User: An isoleucine sits on one helix of my target, a bacterial four helix bundle protein. How does this nanobody meet it?

Target: MTETSNRSYKDLIVWQRAVKLCIDVYAATRRLPADERFGLCAQLRRAAVSVPSNVAEGYSRGTRPDYVRFLWVANGSLGELETQFLIVRELGFLDAPKVDALLANISEIIRLNRALIRSLTREVRP

Starting nanobody: QVQLQESGGGLVQPGGSLRLSCAASGFTLREYVNYWVRQAPGEGREWVSVIWSKEGDTYYADSVKGRFTIARDNVKNTLYLLMDSLKSDDTAVYYCAADAREWLDLSYVPHWGQGTQVTVSS

Backbone model:
Amino acid sequence: MTETSNRSYKDLIVWQRAVKLCIDVYAATRRLPADERFGLCAQLRRAAVSVPSNVAEGYSRGTRPDYVRFLWVANGSLGELETQFLIVRELGFLDAPKVDALLANISEIIRLNRALIRSLTREVRP
Amino acid sequence: QVQLQESGGGLVQPGGSLRLSCAASGFTLREYVNYWVRQAPGEGREWVSVIWSKEGDTYYADSVKGRFTIARDNVKNTLYLLMDSLKSDDTAVYYCAADAREWLDLSYVPHWGQGTQVTVSS
Repeated sequence: MTETSNRSYKDLIVWQRAVKLCIDVYAATRRLPADERFGLCAQLRRAAVSVPSNVAEGYSRGTRPDYVRFLWVANGSLGELETQFLIVRELGFLDAPKVDALLANISEIIRLNRALIRSLTREVRP
Repeated sequence: QVQLQESGGGLVQPGGSLRLSCAASGFTLREYVNYWVRQAPGEGREWVSVIWSKEGDTYYADSVKGRFTIARDNVKNTLYLLMDSLKSDDTAVYYCAADAREWLDLSYVPHWGQGTQVTVSS
């Protein structure tokens, strides 16, 4: 019989999806122009790492209000990523189909994260 | 009396297709979040796809997006996973699962089927 409950932010679907996005962002940003190493590349990677980090932190604090608060922080980082990849596309720094695939992925994670936030806040205080 | 029962697994070649079914009894699938989750030998559980209660918004793991389709037949109270373009990495036991809570936390999902083996071999 396996007991897995208290280490389970790794079982959160939103966390798993966010980690995968972060890996994809690192792969994509390797192809940015070298001049962007300390510009968009650094900013994109920071925002990408922030998403799963905040999900894990909120969950680990052990209260629903903290979890929701950190999910909103993660949502902000997703918006930042979306904006920055829209800039990447307009500047032509990466192939448009590759950027569009990343944007679609980001959009799906935003919808998933917001659905989760809504579900957690539906249990309003009596 | 709450039961989930998967079927449709089997052996298939790379590039092939399968349809998994999950019949539910004792509760109404539409009122629950429904999951497909897979587990390869020696690995942890990996969510594959989710369909939300009621309106049925769908979500997919990045590894299966564009190849797999989750669907729910509310009349038959049955969940499906349509799998196309199968790869060897898709080899696993596939479970359907359901939770009336919309937490998306696999550690706390209360209702699981017994699983059906999918093997993709060259």

Reply: Target Ile13 lies against binder Tyr35, Trp47 and Leu104, numbering sequentially along each chain. Nothing here is measured: all structures and effects on binding are computed predictions. The reference is the best design so far, initially this one.

User: Imagine a version differing only by p.Tyr35Ile. How does its affinity compare?

Reply: Predicted affinity is lower. In CDR1, Tyr35 rests against target Ile13; with isoleucine, no reliable pose emerges. The shorter side chain may not reach.

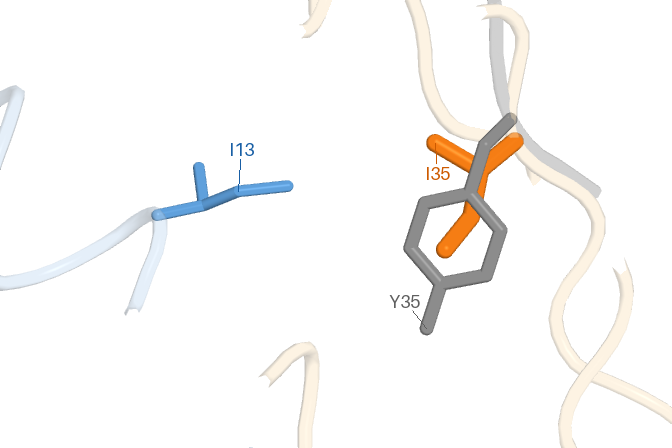
Binder change p.Tyr35Ile beside target Ile13, with the old side chain gray, the new one orange and target residues blue. Only one of the repeated predictions is pictured each time, with dashes for its possible hydrogen bonds; the description keeps to bonds found in a majority of the models.

User: Does p.Asp105Asn + p.Ser107Thr strengthen, weaken or preserve binding?

Reply: It weakens it, by prediction. In CDR3, Asp105 touches target Leu12 and hydrogen-bonds to target Tyr59, while Ser107 bonds to target Asp11. The design's placement is uncertain, and neither change can be blamed alone.

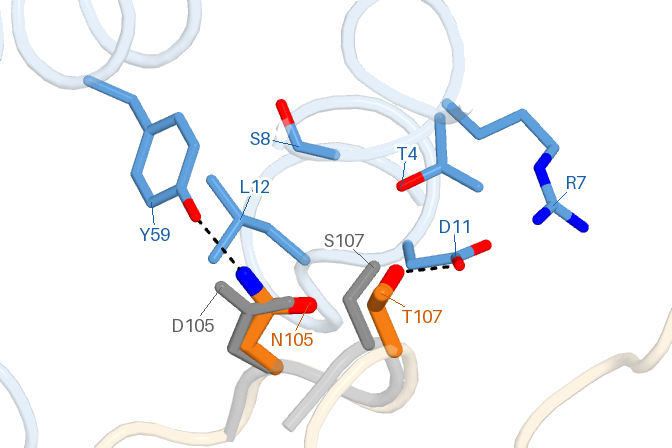
Changes p.Asp105Asn + p.Ser107Thr with target Asp11, Leu12 and Tyr59.

User: Rate p.Ser107Gly + p.Tyr108Ala: helps, hurts or neutral?

Reply: It helps predicted binding greatly, and this becomes the reference. Both smaller CDR3 residues only graze the target. The hydrogen bonds from binder positions 105 and 107 disappear, while Trp103 gains one to target Ser119. Less bulk may let the loop settle better, though the credit belongs to the pair.

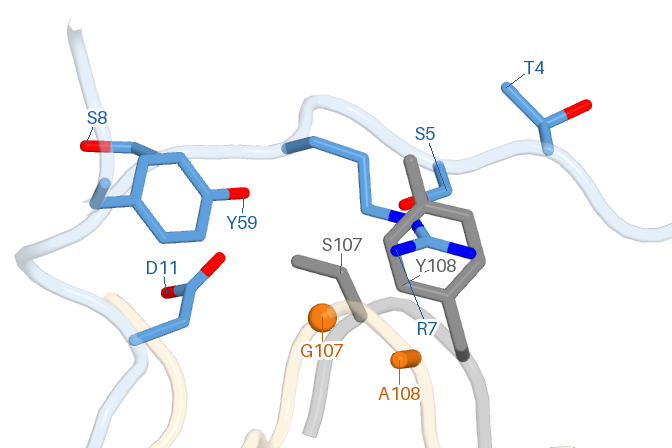
Changes p.Ser107Gly + p.Tyr108Ala with target Arg7 and Asp11.

User: Suppose someone swaps in p.Tyr59Ile + p.Val109Asp. Is that an upgrade?

Reply: No, a large predicted downgrade, with no dependable pose. The binder's CDR2 Tyr59 lies against target Glu108 and Leu112 and hydrogen-bonds to Arg111; CDR3 Val109 has no steady target contact. Losing the ring or adding the charge could be responsible.

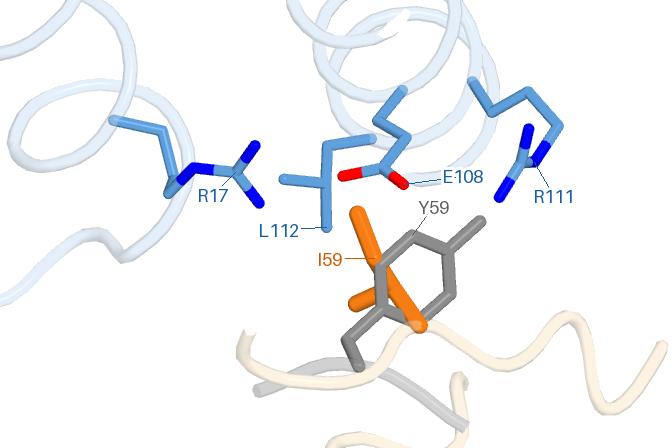
Change p.Tyr59Ile with target Glu108, Arg111 and Leu112.

User: True or false: p.Leu106Val costs some binding.

Reply: True, the predicted loss is large. CDR3 Leu106 pairs backbones with target Asp11 and leans on Ile13. The valine design cannot be placed confidently; branching next to the backbone may suit this spot poorly.

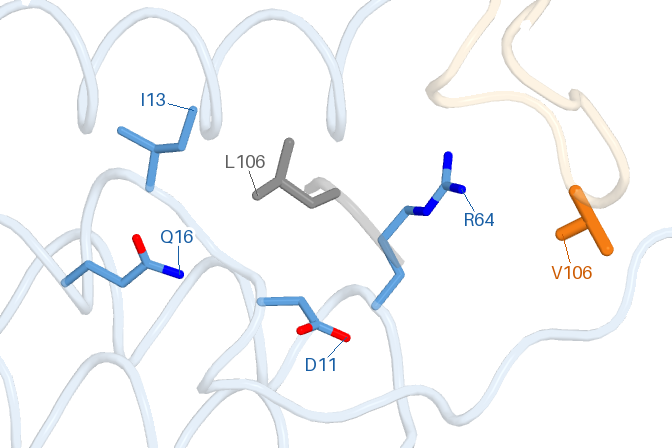
Change p.Leu106Val laid onto the earlier design's pose, with target Asp11 and Ile13.

User: How does affinity compare with only p.Ala108Gly?

Reply: Computed affinity is far lower. CDR3 Ala108 merely brushes target Arg7, so contacts do not explain why the pose becomes uncertain. A second consecutive glycine may make the loop too flexible.

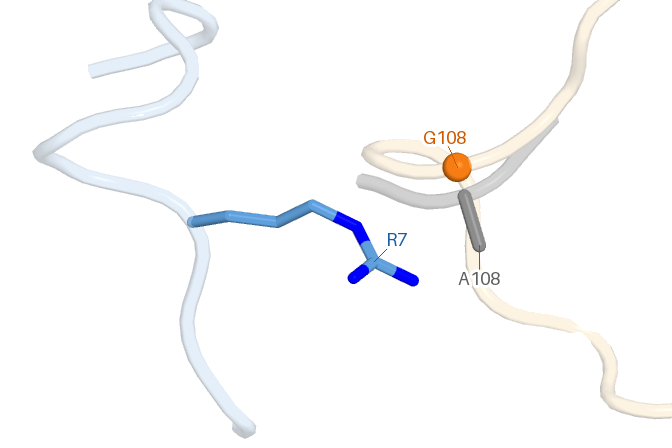
Change p.Ala108Gly with target Arg7.

User: What is your best estimate for p.Tyr59Arg?

Reply: It sharply weakens modelled binding, leaving no trustworthy pose. This CDR2 change removes the ring from target Leu112 and could put positive charge beside target Arg111, both plausible penalties.

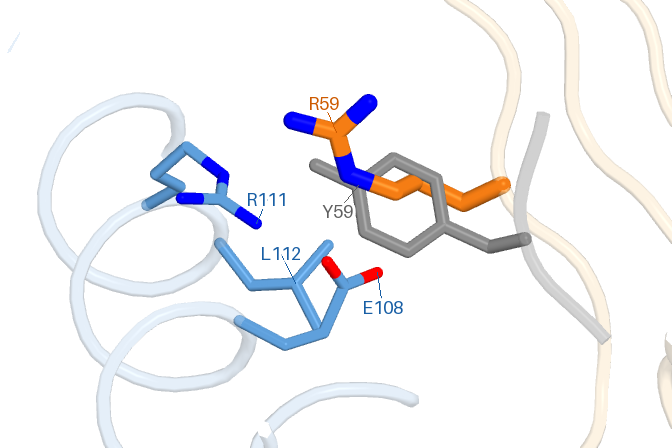
Change p.Tyr59Arg with target Glu108, Arg111 and Leu112.

User: Does p.Glu102Leu help, hurt or neither?

Reply: It hurts badly in the prediction. In this reference, CDR3 Glu102 only skims target Ala115, Leu116 and Ser119, and the leucine design has no clear placement. The glutamate's salt bridge to target Arg122 in the starting design suggests its charge matters.

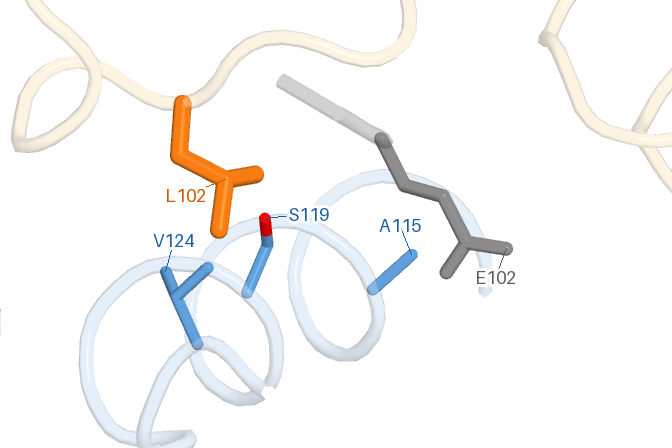
Change p.Glu102Leu laid onto the earlier design's pose, with target Ala115 and Ser119.

User: Would p.Leu104Val be an upgrade?

Reply: No, a steep computed downgrade, without a reliable pose. CDR3 Leu104 pairs backbones with target Ile13 and nestles against both Ile13 and Leu112. Valine probably lacks the shape to bridge them.

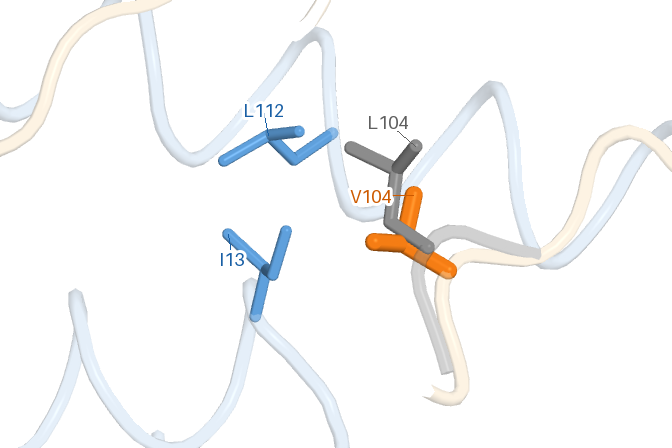
Change p.Leu104Val with target Ile13 and Leu112.

User: True or false: p.Ser53Pro costs binding.

Reply: False; it gains predicted binding and joins the reference. Neither residue at this CDR2 position steadily touches the target, and binder Trp47 loses its hydrogen bond to target Gln16, so contacts offer no explanation. Proline may stiffen the loop in a useful shape.

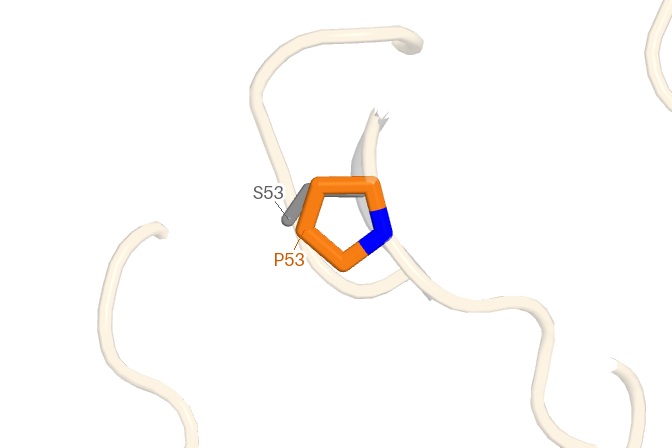
Change p.Ser53Pro, with no target residue close enough to draw.

User: Imagine p.Tyr59Leu. Where does affinity land?

Reply: Expected affinity is comparable, so the reference keeps its CDR2 tyrosine. Leucine still meets target Glu108 and Leu112, suggesting that well-shaped nonpolar bulk suffices. Elsewhere, binder Trp47 regains its bond to target Gln16, while binder Trp52 and Leu104 lose their packing with Ala115 and Leu112, respectively.

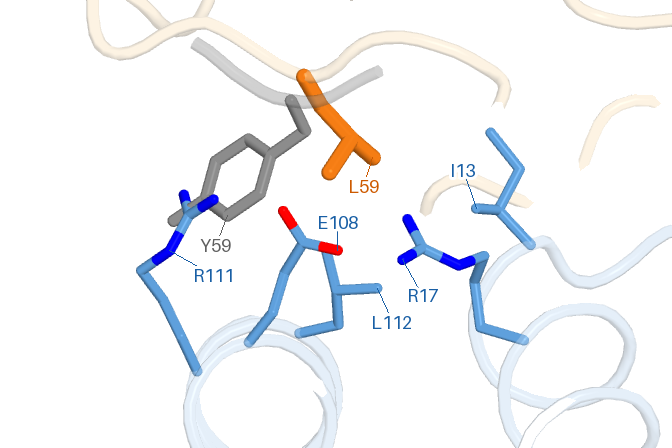
Change p.Tyr59Leu with target Glu108, Arg111 and Leu112.

User: Does p.Trp103Tyr + p.Leu106Ile strengthen, weaken or preserve binding?

Reply: It weakens it, as modelled. In CDR3, Tyr103 still covers target Leu116 and Leu120, and hydrogen-bonds to Glu123 instead of Ser119. Binder Ile106 keeps the backbone bond to target Asp11 but no longer rests on Ile13. That loss may matter, though neither change is isolated.

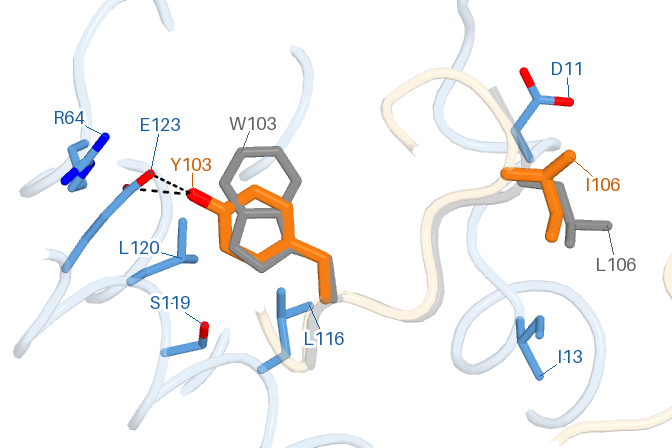
Changes p.Trp103Tyr + p.Leu106Ile with target Asp11, Ile13, Leu116, Leu120 and Glu123.

User: How do you rate p.Trp52Phe?

Reply: It helps predicted binding and is carried into the reference. Both CDR2 rings sit on target Leu112 and Ala115, and binder Trp103 loses its bond to target Ser119, so contacts leave the gain unexplained. The smaller ring may fit this nonpolar patch more comfortably.

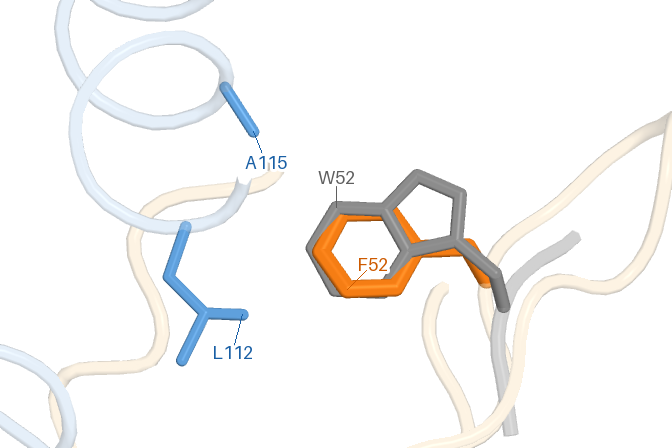
Change p.Trp52Phe with target Leu112 and Ala115.

User: Suppose p.Phe52Leu + p.Trp103Leu goes in. An upgrade?

Reply: No, a major predicted downgrade. CDR2 Leu52 loses target Leu112 and only grazes Ala115. CDR3 Leu103 keeps target Leu120 but gives up Leu116 and Glu123, and binder Leu106 slips off Ile13. Removing both rings probably leaves too much surface uncovered.

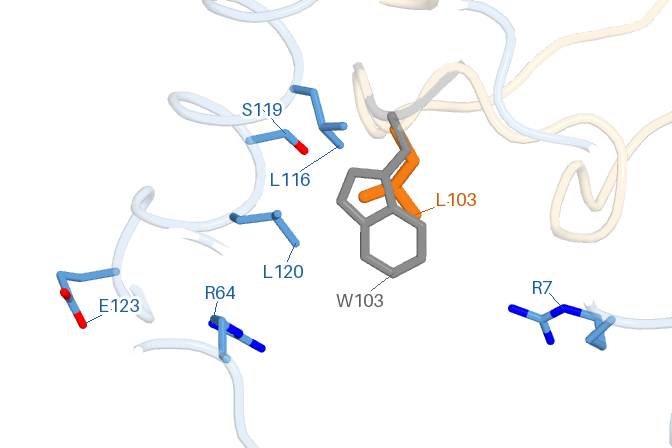
Change p.Trp103Leu with target Leu116, Leu120 and Glu123.

User: True or false: p.Arg101Gly + p.Leu104Ile costs binding.

Reply: True, much computed binding is lost, and the pose is uncertain. In the reference's CDR3, Arg101 lies against target Glu123, and Leu104 bridges target Ile13 and Leu112. A looser backbone, altered branching or both could be the cause.

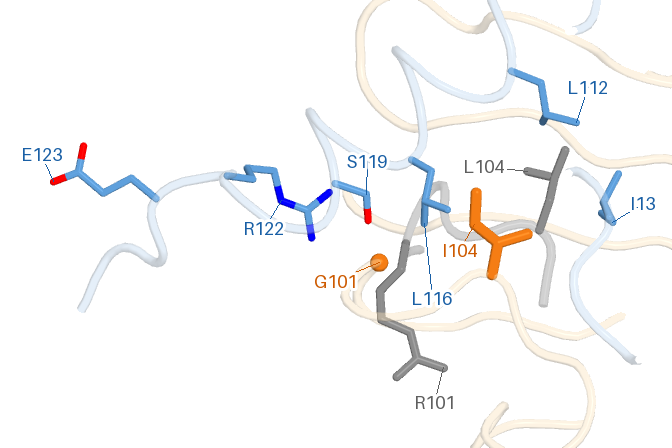
Changes p.Arg101Gly + p.Leu104Ile with target Ile13, Leu112 and Glu123.

User: How does a version with p.Glu102Tyr compare?

Reply: Its predicted affinity is lower. The CDR3 tyrosine keeps the backbone bond to target Ser119 and adds packing there and on Ala115, but forfeits the salt bridge to Arg122. Binder Leu106 also leaves Ile13. Extra packing apparently cannot replace the charge.

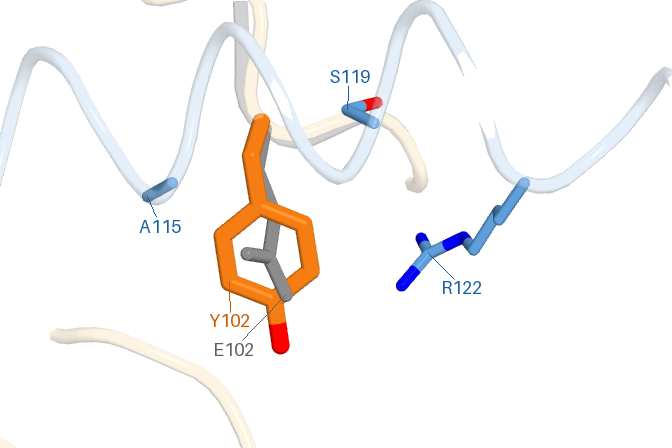
Change p.Glu102Tyr with target Ala115, Ser119 and Arg122.

User: What is your estimate for p.Gly107Met?

Reply: It weakens modelled binding. Methionine presses on target Asp11, which the CDR3 glycine only brushes. Binder Trp47 and Glu102 gain contacts, but Leu106 loses target Ile13. Bulk here may nudge the loop out of position.

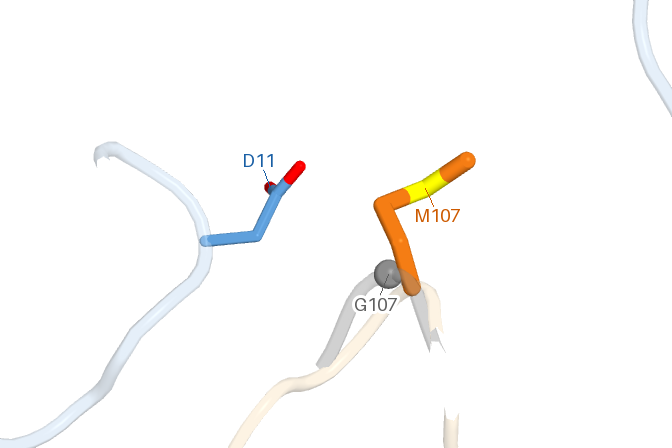
Change p.Gly107Met with target Asp11.

User: Which design is best overall?

Reply: The one carrying p.Trp52Phe + p.Ser53Pro + p.Ser107Gly + p.Tyr108Ala. It is predicted to bind far better than the start, with a confidently modelled interface.

Its sequence: QVQLQESGGGLVQPGGSLRLSCAASGFTLREYVNYWVRQAPGEGREWVSVIFPKEGDTYYADSVKGRFTIARDNVKNTLYLLMDSLKSDDTAVYYCAADAREWLDLGAVPHWGQGTQVTVSS

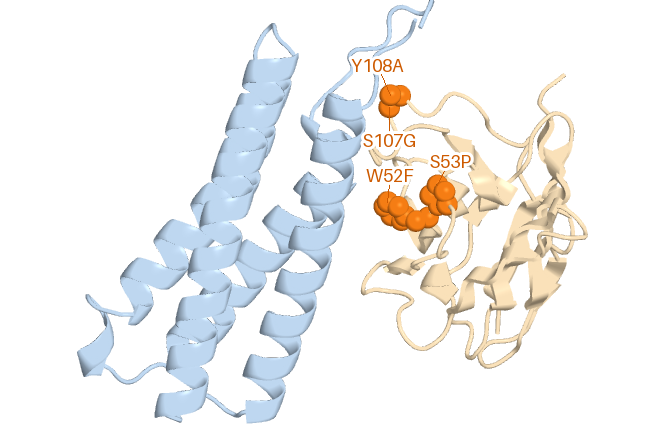
The whole final complex, target pale blue and binder pale orange, with side chains that differ from the start as orange spheres.

User: What does this target want from a binder?

Reply: The predictions favor closely fitted nonpolar side chains. Binder Tyr35, Trp47, Leu104 and Leu106 surround target Ile13, and both leucines also bond backbone to backbone with the target. Binder Phe52 and Trp103 cover the target helix from Leu112 to Leu120, while binder position 59 takes tyrosine or leucine.

Around that core, they favor binder Glu102 facing target Arg122, proline at 53, and the small pair Gly107 and Ala108. They disfavor isoleucine at 35, valine at 104 or 106, arginine at 59, leucine or tyrosine at 102, methionine at 107 and glycine at 108. Isoleucine at 104 or 106 and losing the rings at 52 and 103 also look unfavorable, though that evidence comes only from paired changes.